The starting design was an 89-residue minibinder that laid the face of its β-sheet against a methyltransferase small domain-containing protein from Candidatus Thorarchaeota.

Target sequence: MKTVDKDRYDITVFPGVYPPSEDTYLLLDSLEIKPDDAFLEVGCGAGLITLVAAMKANDVVSIDSSLEAVRNTLQNLTRNDLLKNCHVIESDLLCALAPSSKFSLIVFNPPYLPQDDDQTDLDHALIGGEKGTEIAQRFIRQASEHLVAGGRIFVIVSTIADTDSIRETMTKCGFETETVAEASLFFEKIQVLRGVLW

Starting design: MKEFEYRDGKYIFAFFNVDKENAKEVRKEAKELVKEALELGAVEVELIPSLRFAFVVLDAHDENGKLLLKIVFSLKSEEEAKKFYKELQ

Structure prediction before any mutation:
């Protein structure tokens, strides 16, 4: 398995787009992407994970709710000559996808901070709802409708938010769930959850 | 119906949700985008089925292989995408 080296990728990050960070790399390092995967990244940001997926899989779809992030990802794919097998879409989670579309591998690094009264231009990238779990939970429910049998999701969760509630949502949607990686960062622990839907 | 479009230099990107009610209008709008790409220097137009996502994709490249236009048509099913792909050929 090949560890991705961020210094080998020609990535620029637009103002107002969440940059690749510790959570991004923890998620990326947890993935095993196969050529025949139908791959979906939700929340593509500047497109680092999408770019790596496009090098490995023949079919890649990437989504962000921010048009600026979609633009950023498209530019990075174009500069790396990887746009042919990638489709980058502005969407609220999976809402723009046809109900019949199915993927074998779906990944999401959701915003997980609880909302407060002070909002900034990056809040859409950071805040995961009133409790910090709502966007992740909506993702899990939608993803369960868009997976082939044996398909899997990978989602980042943080101890800043109620991770037990997220795991409960995965169980209720039928996922067999496992923590596959974790890291400690300042005042939180970040975990990568893998859910398989049989 | 076109959900979004954006432009960066000569590059044009458009995303359409397609159904039975809007398919004729969508084709008309897509034809106008292709005409614009040809005016900007496109010389190769390729239609790519991504049927397991229920997409049909149109790419247009200039003489150097630079992408000038990408249109994603999102259909409600693989079956409808296959039909739309055949109709566009």
């Amino acid at each position: 398995m090949k560890t991705v080296d961020k210094d080998r990728y020609d990535i620029t990050v637009f103002p107002g787009v969440y940059p690749p960070s510790e959570d991004t790399y923890l998620l990326l390092d947890s993935l095993e992407i196969k050529p025949d995967d139908a791959f979906l990244e939700v929340g593509c940001g500047a497109g680092l994970i999408t770019l790596v997926a496009a090098m490995k899989a023949n079919d890649v779809v990437s989504i962000d709710s921010s048009l600026e992030a979609v633009r950023n990802t498209l530019q990075n794919l174009t500069r790396n000559d990887l746009l042919k097998n990638c489709h980058v879409i502005e969407s609220d989670l999976l809402c723009a996808l046809a109900p019949s579309s199915k993927f074998s591998l779906i990944v999401f690094n959701p915003p997980y901070l609880p909302q407060d009264d002070d909002q900034t231009d990056l809040d859409h990238a950071l805040i995961g709802g009133e409790k910090g779990t709502e966007i992740a939970q909506r993702f899990i429910r939608q993803a369960s409708e868009h997976l082939v049998a044996g398909g899997r999701i990978f989602v980042i969760v943080s101890t800043i938010a109620d991770t037990d509630s997220i795991r409960e949502t995965m169980t209720k949607c039928g996922f067999e769930t496992e923590t596959v990686a974790e890291a400690s960062l300042f005042f939180e622990k970040i975990q990568v959850l893998r859910g398989v839907l049989w | 119906m076109k959900e979004f479009e954006y432009r960066d230099g000569k590059y044009i990107f458009a995303f359409f949700n397609v159904d039975k009610e809007n398919a004729k209008e969508v084709r008309k709008e897509a034809k106008e985008l292709v005409k614009e790409a040809l005016e900007l220097g496109a010389v190769e137009v390729e239609l790519i089925p991504s049927l397991r996502f229920a997409f049909v994709v149109l790419d247009a490249h200039d003489e150097n292989g630079k992408l000038l236009l990408k249109i994603v048509f999102s259909l409600k099913s693989e079956e409808e995408a296959k039909k739309f792909y055949k109709e566009l050929q």

The binder's Phe4, Phe15 and Phe55 gathered around Ile89 on a target strand, while its Phe55 and Val57 covered nearby His87. To one side, binder Tyr6 lay against Arg71 and Leu74 of a target helix. To the other, a binder loop carrying Arg52 and Phe53 met target Ala38 and Asp59. All structures and outcomes here came from structure prediction and its scoring of the interface, with nothing measured at the bench.

## Arg52→Gly

Binder Arg52, which rested on target Ala38 and formed a salt bridge with Asp59, was replaced by glycine. Predicted binding was weaker, and the start remained the working design. The variant could not be placed reliably on the target, but losing the charge pair and loosening the loop were plausible causes.

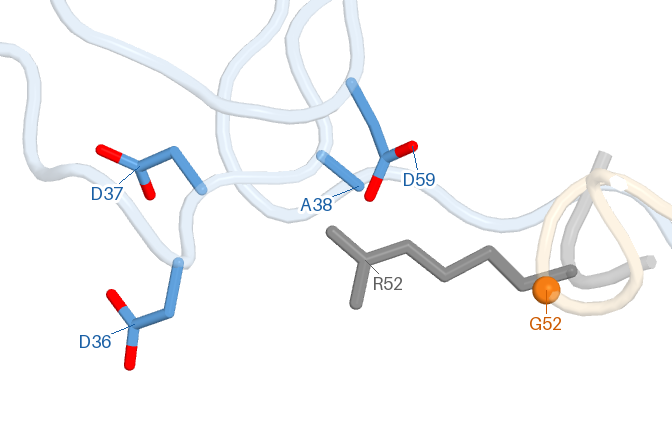
Arg52→Gly near target Ala38 and Asp59, with the old side chain in gray, the new residue in orange and target residues in blue. These views use one predicted model apiece and draw its polar contacts as dashes; the discussion ignores those that don't recur across predictions.

## Ser50→Lys

Ser50, on the binder's third strand, only grazed target His87 before it was changed to lysine. This variant outperformed the start in silico and became the working design. Lys50 formed a salt bridge with target Asp59, suggesting that a long, positive side chain could reach a carboxylate that serine could not.

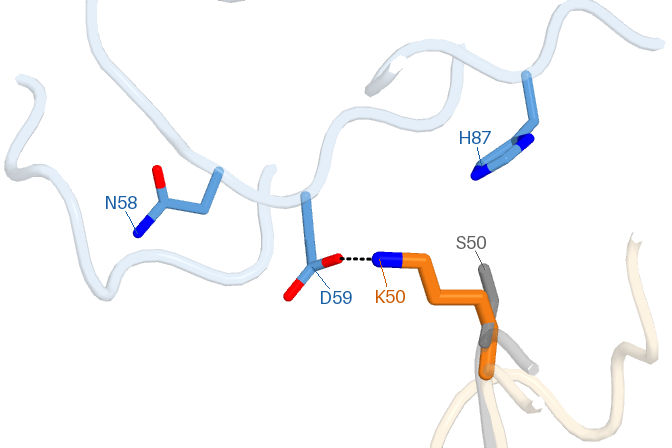
Ser50→Lys with target Asn58, Asp59 and His87.

## Asn17→Leu

Leucine replaced Asn17, a second-strand residue in faint contact with target Ala96. Predicted affinity was essentially unchanged, so asparagine stayed. Leucine made the same marginal contact, apparently finding little surface to bury.

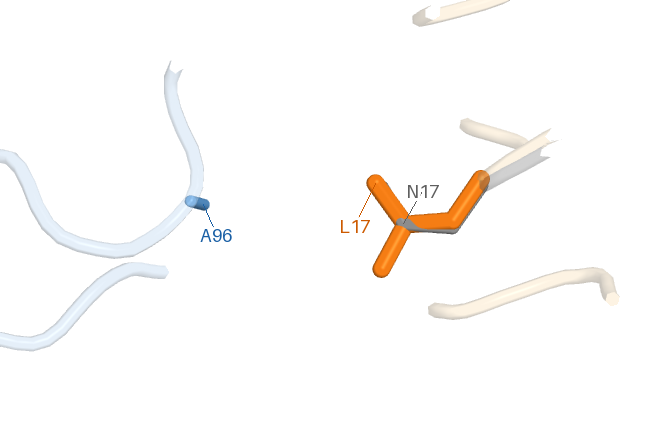
Asn17→Leu beside target Ala96.

## Asp8→Gly and Ala54→Pro

Glycine replaced Asp8 on the first strand, and proline replaced Ala54 on the fourth. The old residues had brushed target Gln75 and Ala98, respectively. The pair was computed to be unfavorable and was dropped. Gly8 kept no lasting contact, Pro54 skimmed target Ala98 and Ser100, and binder Val72 gained packing against target His87. Glycine and proline both tend to destabilize strands, so either could have been responsible.

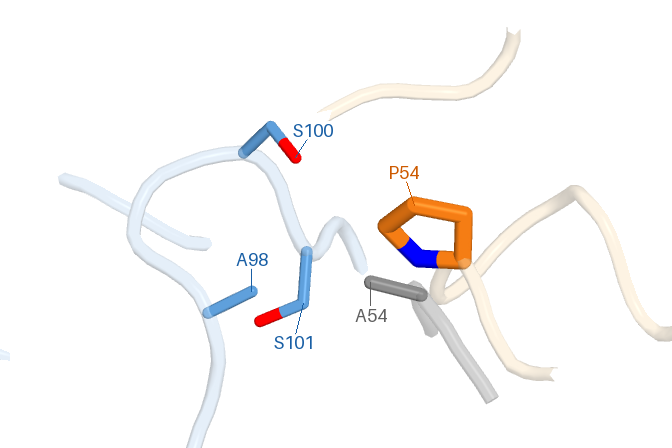
Ala54→Pro with target Ala98, Ser100 and Ser101.

## Arg52→Gln and Phe55→Met

In the working design, Arg52 made a backbone hydrogen bond to target Lys102 besides its earlier contacts, and fourth-strand Phe55 covered target His87 and Ile89. With glutamine and methionine in their places, predicted affinity was lower, and neither was kept. Gln52 retained only the backbone bond, while Met55 merely grazed target Leu97. Binder Phe13 also lost target Leu74, although binder Lys70 and Val72 picked up His87. The missing charge and missing ring may both have mattered.

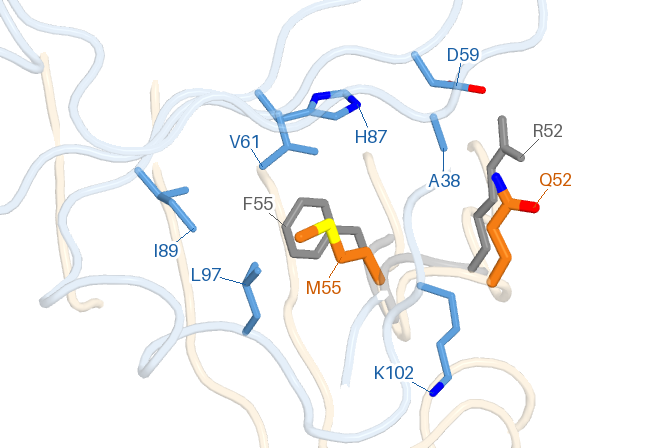
Arg52→Gln and Phe55→Met with target Asp59, His87, Ile89, Leu97 and Lys102.

## Phe4→Ile and Glu78→Gln

First-strand Phe4, then spanning target Leu67, Val70, Ile89 and Glu90, became isoleucine. Glu78, on the binder's second helix and just reaching target Ser100, became glutamine. The variant was inferior by the score and was set aside. Gln78 kept its light contact, whereas Ile4 held Ile89 and Glu90 but lost the target helix. Shorter reach was a plausible cause, though the edits were not separated.

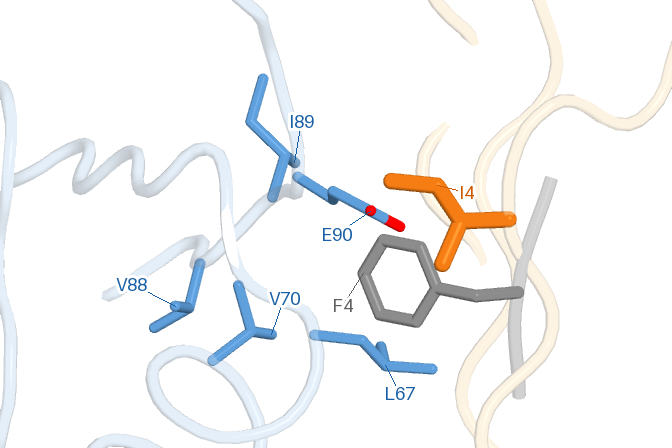
Phe4→Ile among target Leu67, Val70, Ile89 and Glu90.

## Phe15→Met and Phe53→Tyr

Methionine replaced second-strand Phe15, which leaned on target Ile89, and tyrosine replaced loop residue Phe53, which nestled among target Ala38, Asp59, Val61 and Phe103. The combination underperformed in silico, and both phenylalanines stayed. Met15 still reached Ile89 and binder Lys50 gained packing against Asp59, but Tyr53 lost Val61. A hydroxyl may have suited that largely nonpolar site poorly, or methionine may have been a poor substitute for a rigid ring.

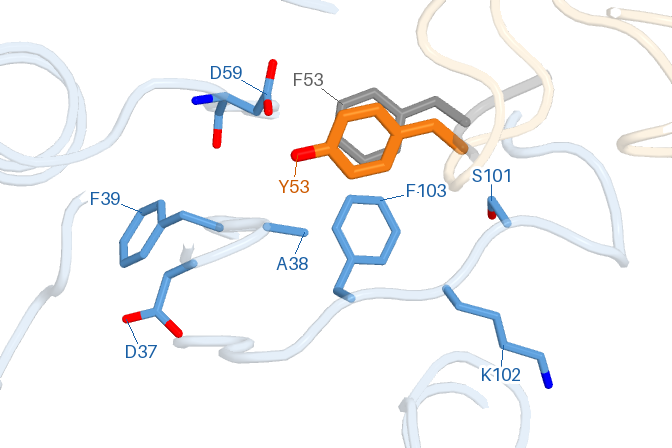
Phe53→Tyr with target Ala38, Asp59 and Phe103.

## His61→Tyr

His61, on the binder's fourth strand, had no persistent target contact and was exchanged for tyrosine. Predicted binding was stronger, and the edit joined the working design. Tyr61 only brushed target Lys84, too little to explain the gain.

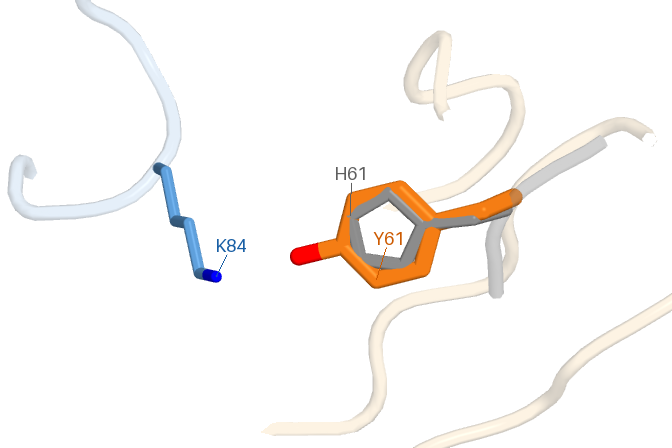
His61→Tyr near target Lys84.

## Phe55→Asn

Asparagine took the place of the Phe55 ring over target His87 and Ile89. Predicted affinity was far lower, and the edit was discarded. No trustworthy bound arrangement emerged. A small polar side chain probably could not cover this central patch, a reading consistent with the packing lost earlier by methionine.

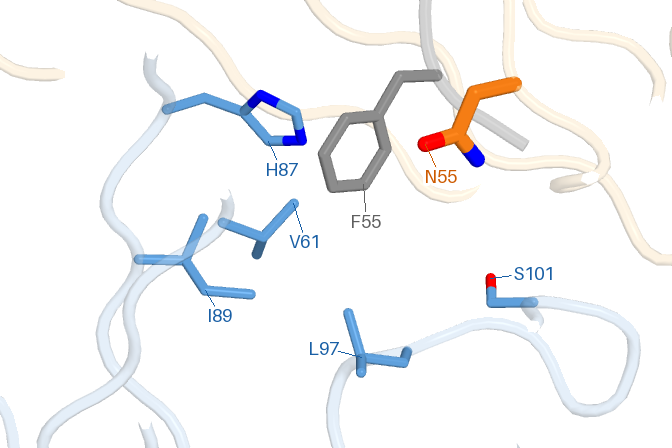
Phe55→Asn with target Val61, His87, Ile89 and Leu97.

## Phe15→Tyr

This edit added a hydroxyl to binder Phe15, whose ring lay against target Ile89. It was computed to be unfavorable, leaving the working design as it was. Tyr15 kept Ile89 and hydrogen-bonded to the backbone of target Ala96. In this setting, the bond may not have repaid the cost of removing water from the hydroxyl.

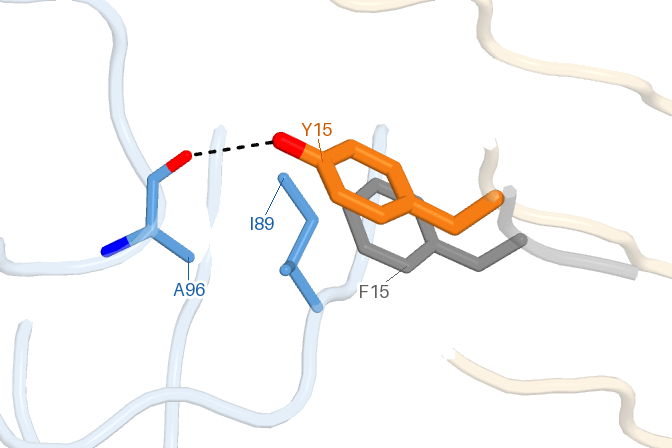
Phe15→Tyr with target Ile89 and Ala96.

## Phe13→Tyr

On the same strand, Phe13 sat against target Leu74 and Leu83, and it too was changed to tyrosine. Predicted binding was much stronger, and the edit was carried forward. Tyr13 preserved that packing, extended it to target Val88 and hydrogen-bonded to the Val88 backbone. Binder Tyr6 also gained contact with target Gln75. The hydroxyl probably satisfied an available backbone group on the target strand without pulling the ring from its seat.

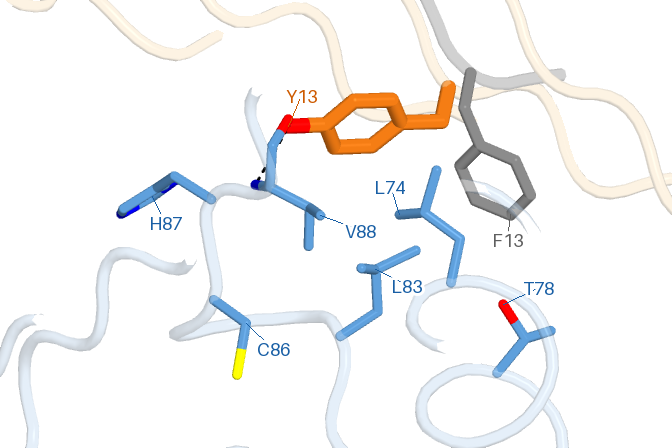
Phe13→Tyr among target Leu74, Leu83 and Val88.

## Lys70→Ile

Isoleucine replaced fifth-strand Lys70, which lay along target Leu83 and Lys84 and hydrogen-bonded to the latter's backbone. The variant was far inferior by the score, so lysine was retained. Ile70 kept only Leu83. Elsewhere, binder Phe4 traded target Leu74 for Ile89 and Glu90, and Tyr6 lost target Gln75. A branched hydrocarbon cannot donate lysine's hydrogen bond, and its loss may have let the sheet shift.

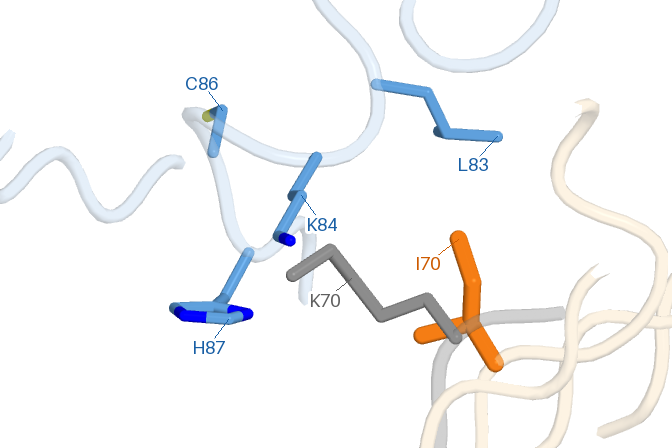
Lys70→Ile with target Leu83, Lys84 and His87.

## Phe15→Tyr and Ser74→Leu

Tyrosine again replaced Phe15 over target Ile89, now together with leucine in place of fifth-strand Ser74, which had skimmed target Ala96. Predicted affinity was higher, and both edits entered the working design. The binder's new Leu74 joined Tyr15 against Ile89, and the tyrosine now bonded to the backbone of target Glu90 instead of Ala96. Added nonpolar cover, a better-placed hydroxyl or both may have helped. Tyr13 had also arrived since Phe15→Tyr was tried alone, so leucine could not be given sole credit.

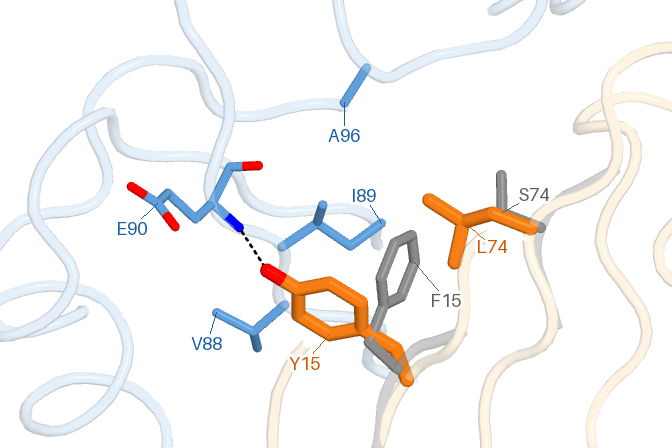
Phe15→Tyr and Ser74→Leu with target Ile89, Glu90 and Ala96.

## Lys76→Tyr

Binder loop residue Lys76, in glancing contact with target Ala98 and Pro99, became tyrosine. The variant performed about equally in silico and was not adopted. The ring touched the same residues just as lightly, suggesting that this rim offered it no pocket.

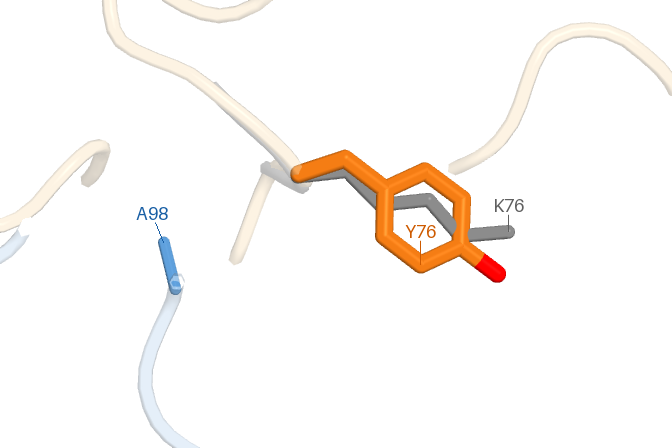
Lys76→Tyr beside target Ala98.

## Leu40→Asn and Ser77→Thr

Leu40, on the binder's first helix and without a stable target contact, became asparagine. Loop residue Ser77, which brushed target Ala98 and Ser100, became threonine. Predicted binding hardly moved, and neither edit was kept. Neither new residue engaged the target consistently, as might be expected of peripheral positions.

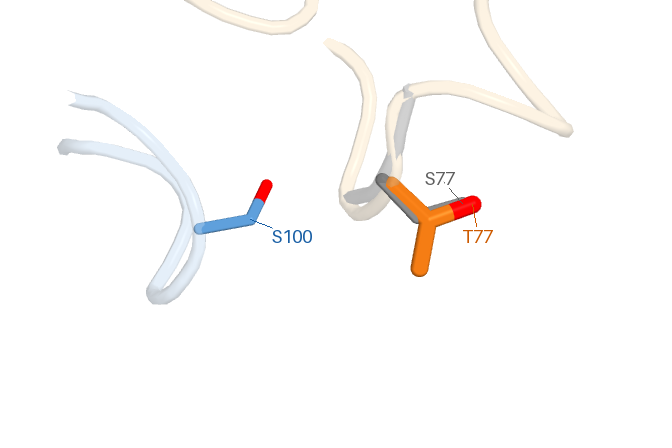
Ser77→Thr near target Ser100.

## Leu74→Met

The binder's Leu74, resting on target Ile89, was exchanged for methionine. The two were about level by the score, and leucine stayed. Met74 contacted both Ile89 and Ala96 of the target, suggesting that either nonpolar side chain served and that the extra reach added little.

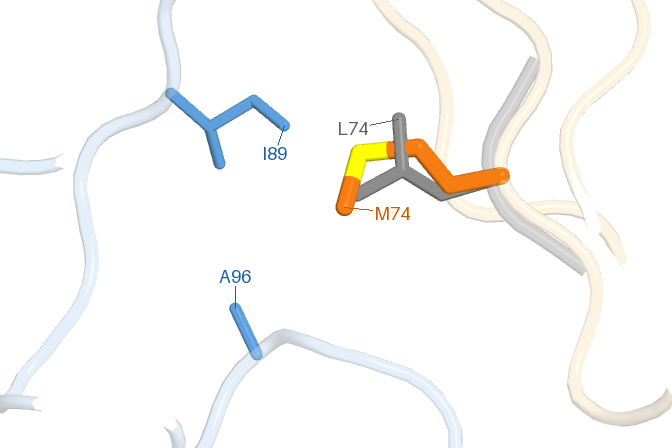
Binder Leu74→Met with target Ile89 and Ala96.

## The resulting design

The best design carried Phe13→Tyr, Phe15→Tyr, Ser50→Lys, His61→Tyr and Ser74→Leu. Its interface was modelled with confidence, and its predicted binding was far stronger than that of the start.

Final sequence: MKEFEYRDGKYIYAYFNVDKENAKEVRKEAKELVKEALELGAVEVELIPKLRFAFVVLDAYDENGKLLLKIVFLLKSEEEAKKFYKELQ

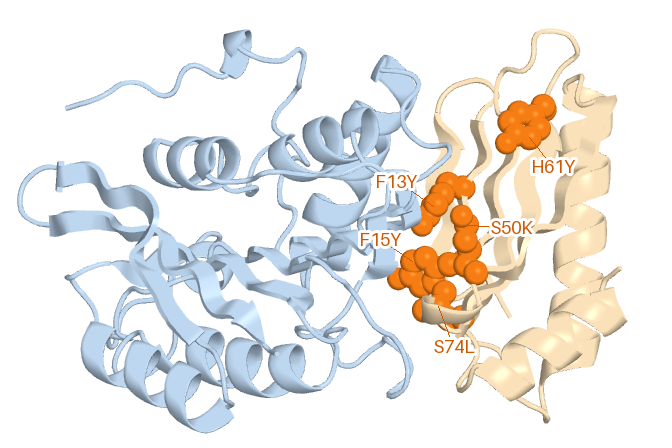
The final complex, with the target in pale blue, the binder in pale orange and side chains that differ from the start as orange spheres.

The predictions favored a sheet with a hydrophobic center over target His87 and Ile89: phenylalanine at binder position 55, an aromatic ring at 15, valine at 72, and leucine or methionine at 74. Binder rings flanked this center, with Phe4 and Tyr6 on the target helix and Phe53 against target Val61 and Phe103.

Polar groups were favored where they had well-placed partners. Binder Lys50 and Arg52 paired with target Asp59, while binder Tyr13 and Lys70 bonded to the target backbone at Val88 and Lys84. Tyrosine at 15 was favored only in a binder that also carried Tyr13 and Leu74.

The predictions disfavored variants that removed interface rings, stripped the charge from position 52, placed a branched hydrocarbon at 70, or put glycine and proline together into the strands. The edits tried at binder positions 17, 40, 76 and 77 made little computed difference.